Scientist: What surface does the binder cover on this target, a putative PIN family toxin component from Duganella?

Colleague: A mostly helical patch, with exposed leucines and a histidine bordered by charged side chains.

Scientist: Here is the target: MRLVLDTNTLVSGALWHGAPHLLLEAARDQRFTLCTCHDILLELLCVLNRPKFTARLKLTSITPRKIIKEYLRLAVMIQPPVIIPKISRDPTDDIVVACALQAGAYAVVSGDKDLLILKSYQGIHIIDPVSALQRLP

And the starting design, a 94-residue minibinder: SEAEYLKERLLGAVERYMEMSPEERERRRKRIKERTPHSPEDGIELIRILLDDPDPDIPLLDYLVFLIERYGPFATEEKLREFARRVVEKLSRR

Modelled complex:
């Protein structure tokens, strides 16, 4: 089973406990194949460098560099999509779905209500982290 | 070999960039900025993070070549040459 996680799910899983964290643990245990692409990885680094995460990063002694390295150890890098469909007002949502289509993923995992309301796109499920955990074999 | 292909690709891309006029380099930077929502400095930081891997596999080296091709124009010439030298060194060990 191949999954693509959006950036907020990755940040939440790396910095806090909850369903996103359990999903990253499941990837570490090889219960699914975590897929990523350049634009997702670049956005993850950009978001982790935002000041609002500085206090949490210091408390946990985790750096953006460490999170990026661990993510790349877990994830399969997918070739950049040639065509990025316009699905949402947020271009980062379009990129996440494009990566999932290129990967032939089972689902995109997101907590974003604007993305979740679509339920699916071109055979790719759009589900939240709790639902993703329940669907793991 | 894939390592030799990547080495030739990287060195060729750097050489072509170094031969560009300042105007040609600026047009290239502008096109890259138009295609990405993120600061080019984030791409350079990603290069630095991944270059610290002591024993990268071919997929990671392929990705590093891609990153240098895209974001190297936003580094100084000195730093671009240094990035290329370090990746070539890692490719030569393959």
């Amino acid at each position: 089973m191949r999954l693509v996680l959006d950036t907020n799910t990755l940040v939440s899983g790396a910095l806090w406990h909850g369903a996103p964290h359990l999903l990253l643990e499941a990837a570490r245990d090889q219960r699914f194949t975590l897929c990523t692409c350049h634009d997702i990885l670049l956005e993850l680094l950009c978001v982790l460098n935002r000041p609002k995460f500085t206090a949490r990063l210091k408390l946990t002694s985790i750096t953006p560099r460490k999170i990026i390295k661990e993510y790349l150890r877990l994830a399969v890098m997918i070739q950049p999509p040639v065509i990025i469909p316009k699905i949402s007002r947020d271009p980062t949502d379009d990129i996440v779905v494009a990566c999932a289509l290129q990967a032939g993923a089972y689902a995109v995992v997101s907590g974003d209500k604007d993305l979740l309301i679509l339920k699916s796109y071109q055979g790719i499920h759009i589900i939240d982290p709790v639902s993703a955990l329940q669907r793991l074999p | 070999s894939e390592a030799e292909y990547l080495k030739e690709r990287l060195l060729g891309a750097v050489e072509r960039y170094m031969e560009m006029s300042p105007e040609e380099r600026e047009r290239r930077r502008k096109r890259i900025k138009e295609r990405t929502p993120h600061s080019p400095e984030d791409g350079i930081e990603l290069i630095r993070i991944l270059l610290d891997d002591p024993d990268p596999d071919i997929p990671l080296l392929d990705y590093l070549v891609f990153l240098i091709e895209r974001y190297g124009p936003f580094a100084t010439e000195e730093k671009l040459r240094e990035f290329a030298r370090r990746v070539v060194e890692k490719l030569s060990r393959r």

Colleague: All the complexes are modelled, so the binding outcomes are predictions rather than measurements.

Scientist: The first trial changes the binder's E to Q at position 45 and L to F at 67. What happens?

Colleague: E45 rests on target L45 and hydrogen-bonds to N49, while L67 grazes target H38. Computed binding goes down. F67 contacts target H38 and L41, but the binder shifts, and its Y63 and Y71 lose their hydrogen bonds to H38. The larger ring may be displacing them.

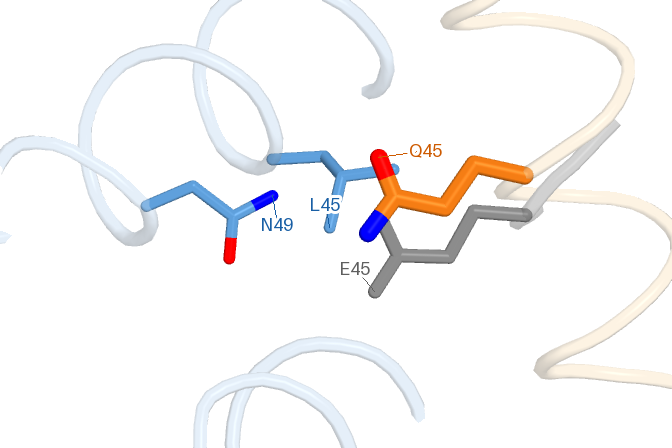
E to Q at 45 beside target L45 and N49, with the old side chain gray, the new one orange and target residues blue. Throughout, dashed lines are the polar contacts of just the one model drawn; the description keeps to bonds found in a majority of the models.

Scientist: What about P to L at 37?

Colleague: This loop proline has no steady partner. The predicted effect is positive, making this the working design. L37 reaches target P91 and I95. That nonpolar contact may help, as may removing proline's rigid ring.

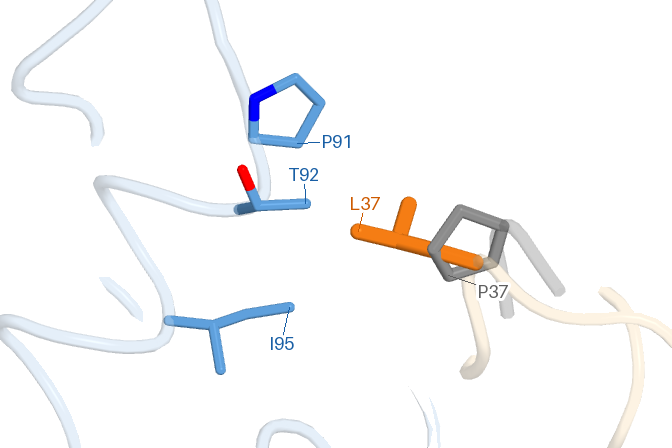
P to L at 37, with target P91, T92 and I95.

Scientist: Next, L to A at 60, F to W at 66 and Y to D at 71?

Colleague: L60 brushes target L72, F66 lies against target H38 and P80, and Y71 hydrogen-bonds to that histidine. Computed binding drops sharply, with no reliable placement for the binder. Losing the tyrosine is a plausible cause, though it isn't isolated.

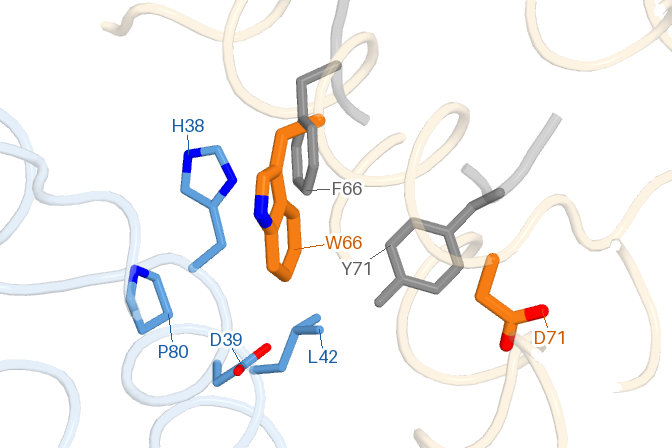
F to W at 66 and Y to D at 71, with target H38, D39, L42 and P80.

Scientist: And T to S at 36 with L to E at 60?

Colleague: T36 skims target L42, and L60 skims L72. Computed binding goes up, and both mutations stay. S36 has no steady contact, while E60 settles against target L72. Its acidic tip may suit the neighboring R73, but either mutation could be responsible.

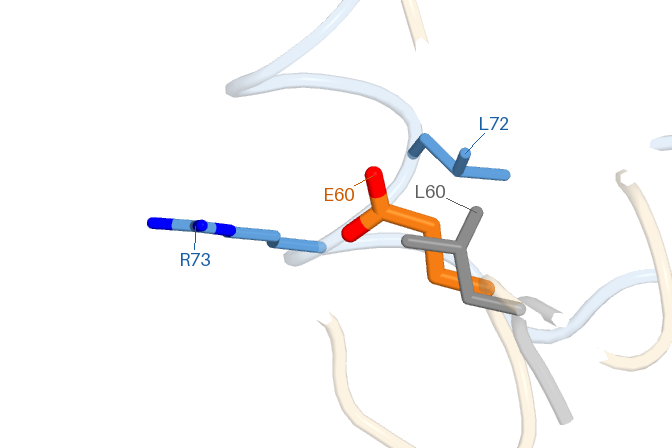
L to E at 60, with target L72 and R73.

Scientist: How about L to V at 50, P to A at 59 and F to W at 66?

Colleague: L50 sits on target L72, P59 has no steady partner, and F66 meets target H38 and P80. The predicted effect is strongly negative. A59 now touches L72, and W66 meets H38, D39 and L42. V50 loses L72, perhaps because valine is too short.

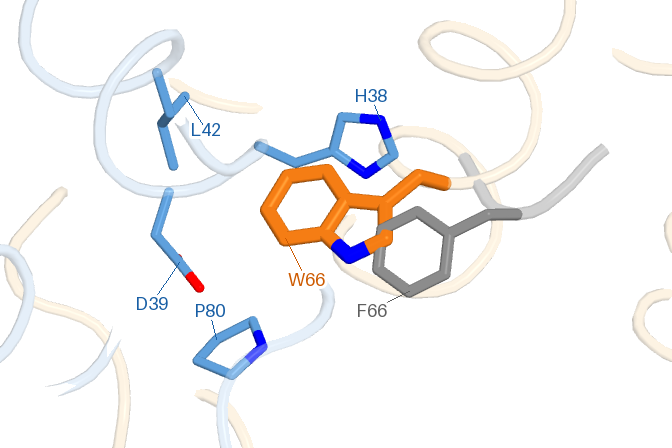
F to W at 66, with target H38, D39, L42 and P80.

Scientist: And F to W at 66 alone?

Colleague: The phenylalanine lies against target H38 and P80. Computed binding is essentially unchanged, so F66 stays. Tryptophan keeps both partners, suggesting that the preceding loss involves the other mutations.

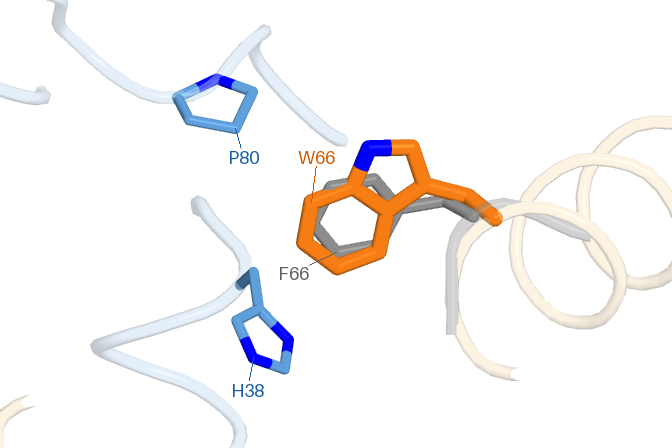
F to W at 66, with target H38 and P80.

Scientist: What of D to Q at 53 with L to N at 67?

Colleague: D53 forms a salt bridge with target R73, and L67 grazes target H38. Computed binding falls steeply. Neutral Q53 only brushes target R65, and N67 still hardly meets H38. Binder D52's bridge to R65 and Y63's hydrogen bond also go. Both lost charge and added polarity could contribute.

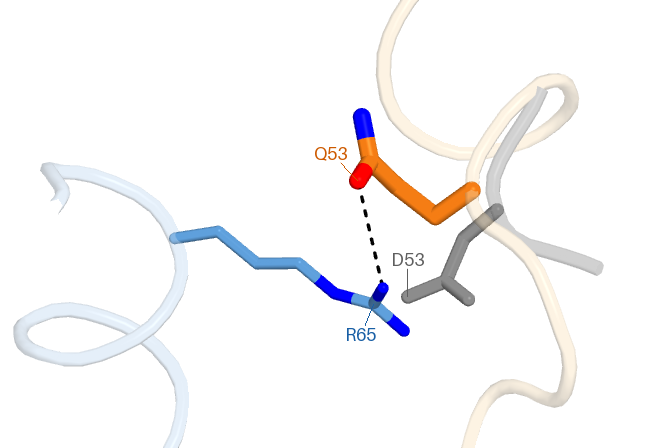
D to Q at 53 near target R65, with the old binder laid onto the new pose.

Scientist: Then R to Y at 48, Y to E at 63 and F to W at 66?

Colleague: R48 has no steady partner, and F66 touches target H38 and P80. Y63 hydrogen-bonds to H38 and nestles among target L41, L72 and M77. The predicted effect is heavily negative, and no dependable binding arrangement emerges. A charge in that nonpolar hollow is the likeliest problem.

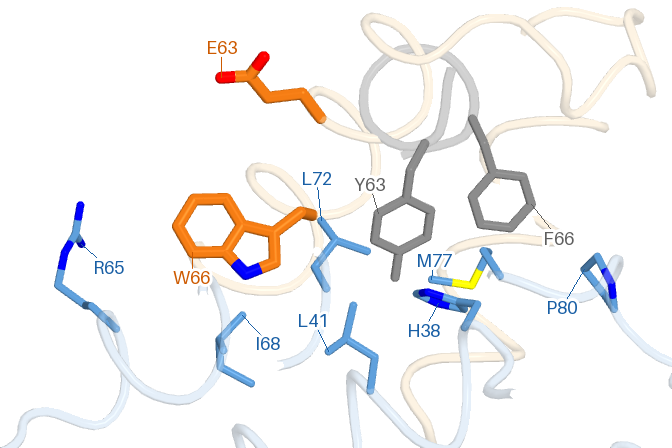
Y to E at 63 and F to W at 66, laid onto the earlier pose, with target residues including H38, L41, L72 and M77.

Scientist: What about I to Q at 49 with Y to I at 63?

Colleague: I49 spans target L45, R65 and K69, while Y63 fills that hollow. Computed binding goes far down. The binder shifts, Q49 finds no steady partner, and I63 keeps only target L41 and L72. Nonpolar character alone may be insufficient at 63, though the glutamine confounds this.

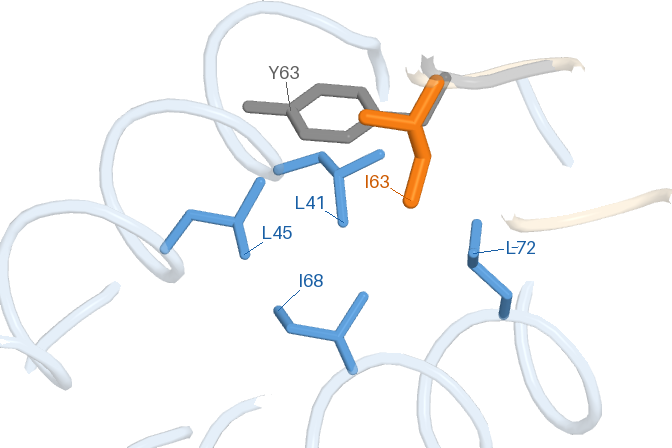
Y to I at 63 near target L41, L45, I68 and L72, with the old binder laid onto the new pose.

Scientist: And L to H at 67 by itself?

Colleague: The leucine only grazes target H38. The predicted effect is strongly negative. Histidine touches just as lightly, but binder Y63's hydrogen bond moves to H38's backbone, and D53 loses target R73. Position 67 may matter by supporting its neighbors.

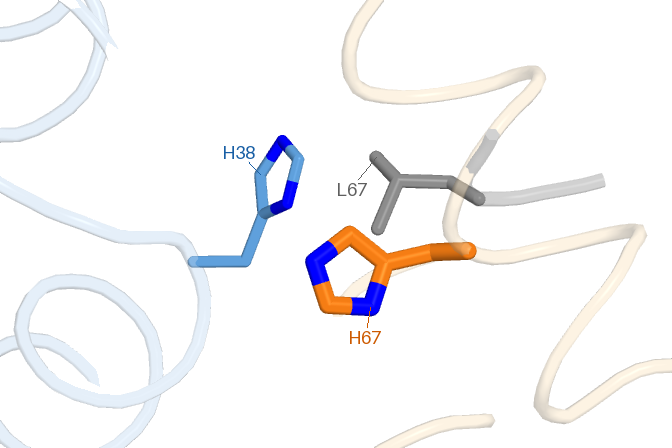
L to H at 67, with target H38.

Scientist: Next, S to T at 21, Y to H at 63 and Y to W at 71?

Colleague: S21 has no steady contact, and both tyrosines hydrogen-bond to target H38. Computed binding declines sharply. T21 stays out of contact. H63 keeps the bond but loses target L72 and M77, while W71 leaves H38 and brushes L42. The new rings probably fit less well.

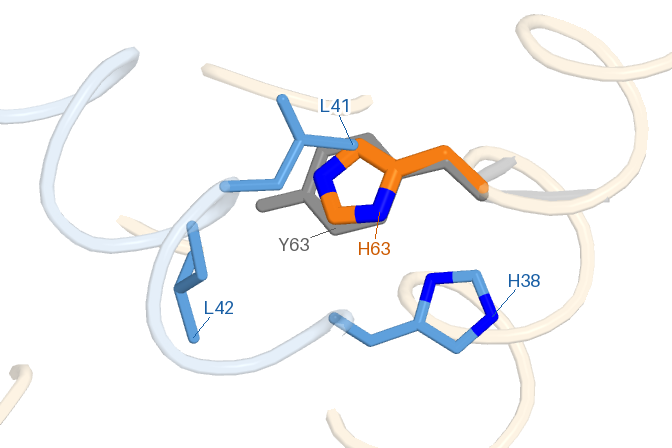
Y to H at 63 near target H38, L41 and L42, with the old binder laid onto the new pose.

Scientist: And just Y to H at 63 with Y to W at 71?

Colleague: The same tyrosines flank target H38. Again the predicted effect is very negative, so the loss doesn't require T21. H63 touches target H38, L72 and M77, and W71 leans on L42. Neither hydrogen-bonds to H38, which may contribute.

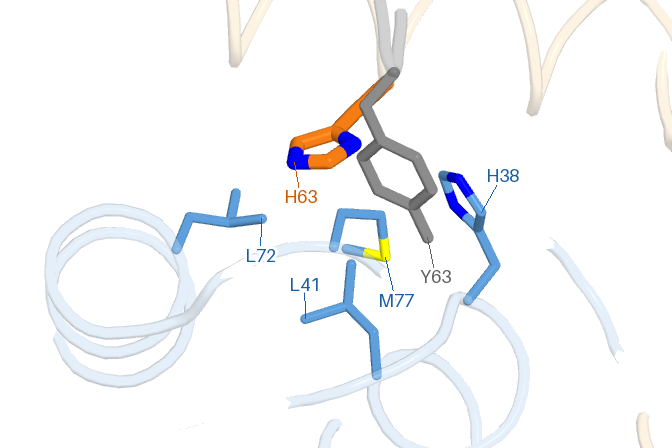
Y to H at 63, with target H38, L41, L72 and M77.

Scientist: How about L to P at 37, D to Y at 55 and R to E at 70?

Colleague: L37 contacts target P91 and I95, while D55 skims target R73 and R70 skims H38. Computed binding goes down a long way. The binder sits differently, P37 and Y55 lack steady partners, and E70 brushes target K69. Restoring proline may explain part of it.

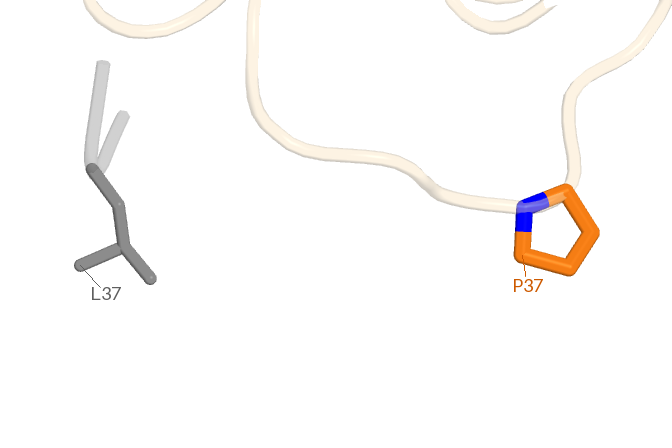
L to P at 37, with the old binder laid onto the new pose and no target residue close enough to draw.

Scientist: Then D to K at 53, R to K at 70 and Y to W at 71?

Colleague: D53 pairs with target R73, R70 grazes target H38, and Y71 hydrogen-bonds to it. The predicted effect is negative. K70 and W71 both contact H38, with the hydrogen bond preserved. K53 loses its partner, plausibly repelled by the arginine.

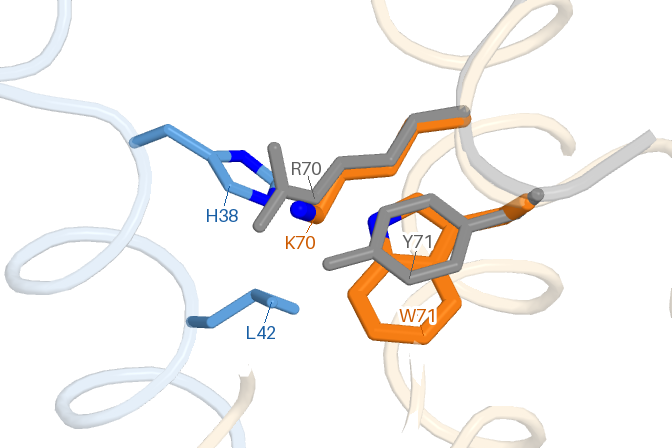
Y to W at 71 and R to K at 70, with target H38 and L42.

Scientist: What about L to G at 37, D to S at 42 and L to I at 67?

Colleague: L37 meets target P91 and I95, D42 rests on target L42 and C46, and L67 grazes target H38. Computed binding rises, and all three mutations enter the working design. G37 has no steady contact, and S42 and I67 touch only lightly. However, binder R35 gains a salt bridge to target D39 and a hydrogen bond to P81's backbone. A more flexible loop may let it reach them.

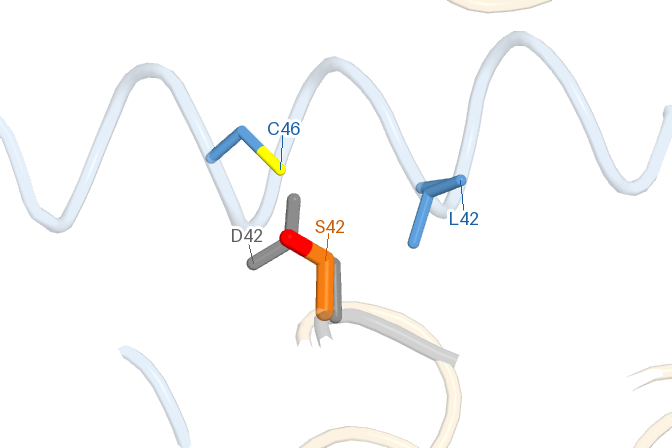
D to S at 42, with target L42 and C46.

Scientist: And G to L at 37 with F to W at 66?

Colleague: G37 has no partner, and F66 meets target H38 and P80. Computed binding goes down. W66 keeps those contacts and L37 reaches target P91, T92 and I95, but binder R35 loses both its links. Since tryptophan was neutral earlier, the leucine is the likelier cause.

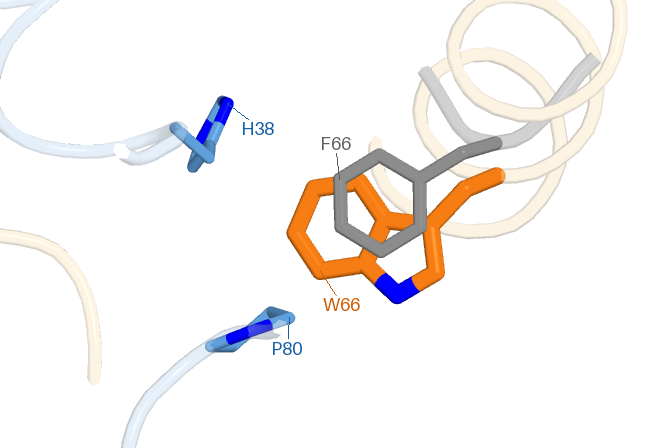
F to W at 66, with target H38 and P80.

Scientist: What about I to L at 67?

Colleague: I67 lightly touches target H38. The predicted effect is neutral, so isoleucine stays. Leucine makes the same faint contact, suggesting that the earlier gain comes from positions 37 or 42.

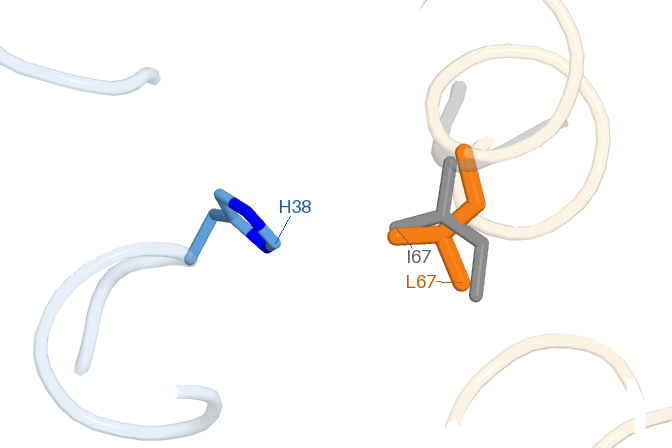
I to L at 67, with target H38.

Scientist: Which design comes out best?

Colleague: The one with S36, G37, S42, E60 and I67. Its computed binding is far above the start's, and its interface is confidently predicted: SEAEYLKERLLGAVERYMEMSPEERERRRKRIKERSGHSPESGIELIRILLDDPDPDIPELDYLVFIIERYGPFATEEKLREFARRVVEKLSRR

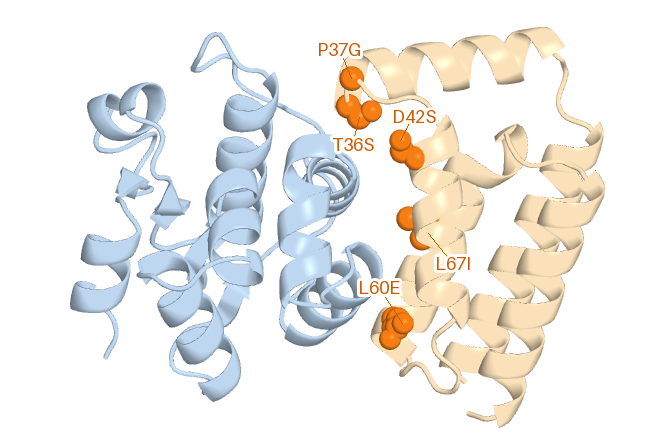
The final complex, with the target pale blue, the binder pale orange and side chains differing from the start as orange spheres.

Scientist: So what does this target want from a binder?

Colleague: The predictions favor tyrosines at 63 and 71 hydrogen-bonding to target H38, with phenylalanine or tryptophan at 66 and leucine or isoleucine at 67. Nonpolar binder L46, I49 and L50 cover target L41, L45 and L72. At the edges, binder D52 pairs with target R65, D53 and E60 with R73, and R35 with D39, apparently helped by glycine at 37.

They disfavor histidine at 67. With less certainty, since these mutations come in groups, they also argue against replacing either tyrosine, shortening L50, making 49 polar, removing the acid at 53 or putting proline at 37.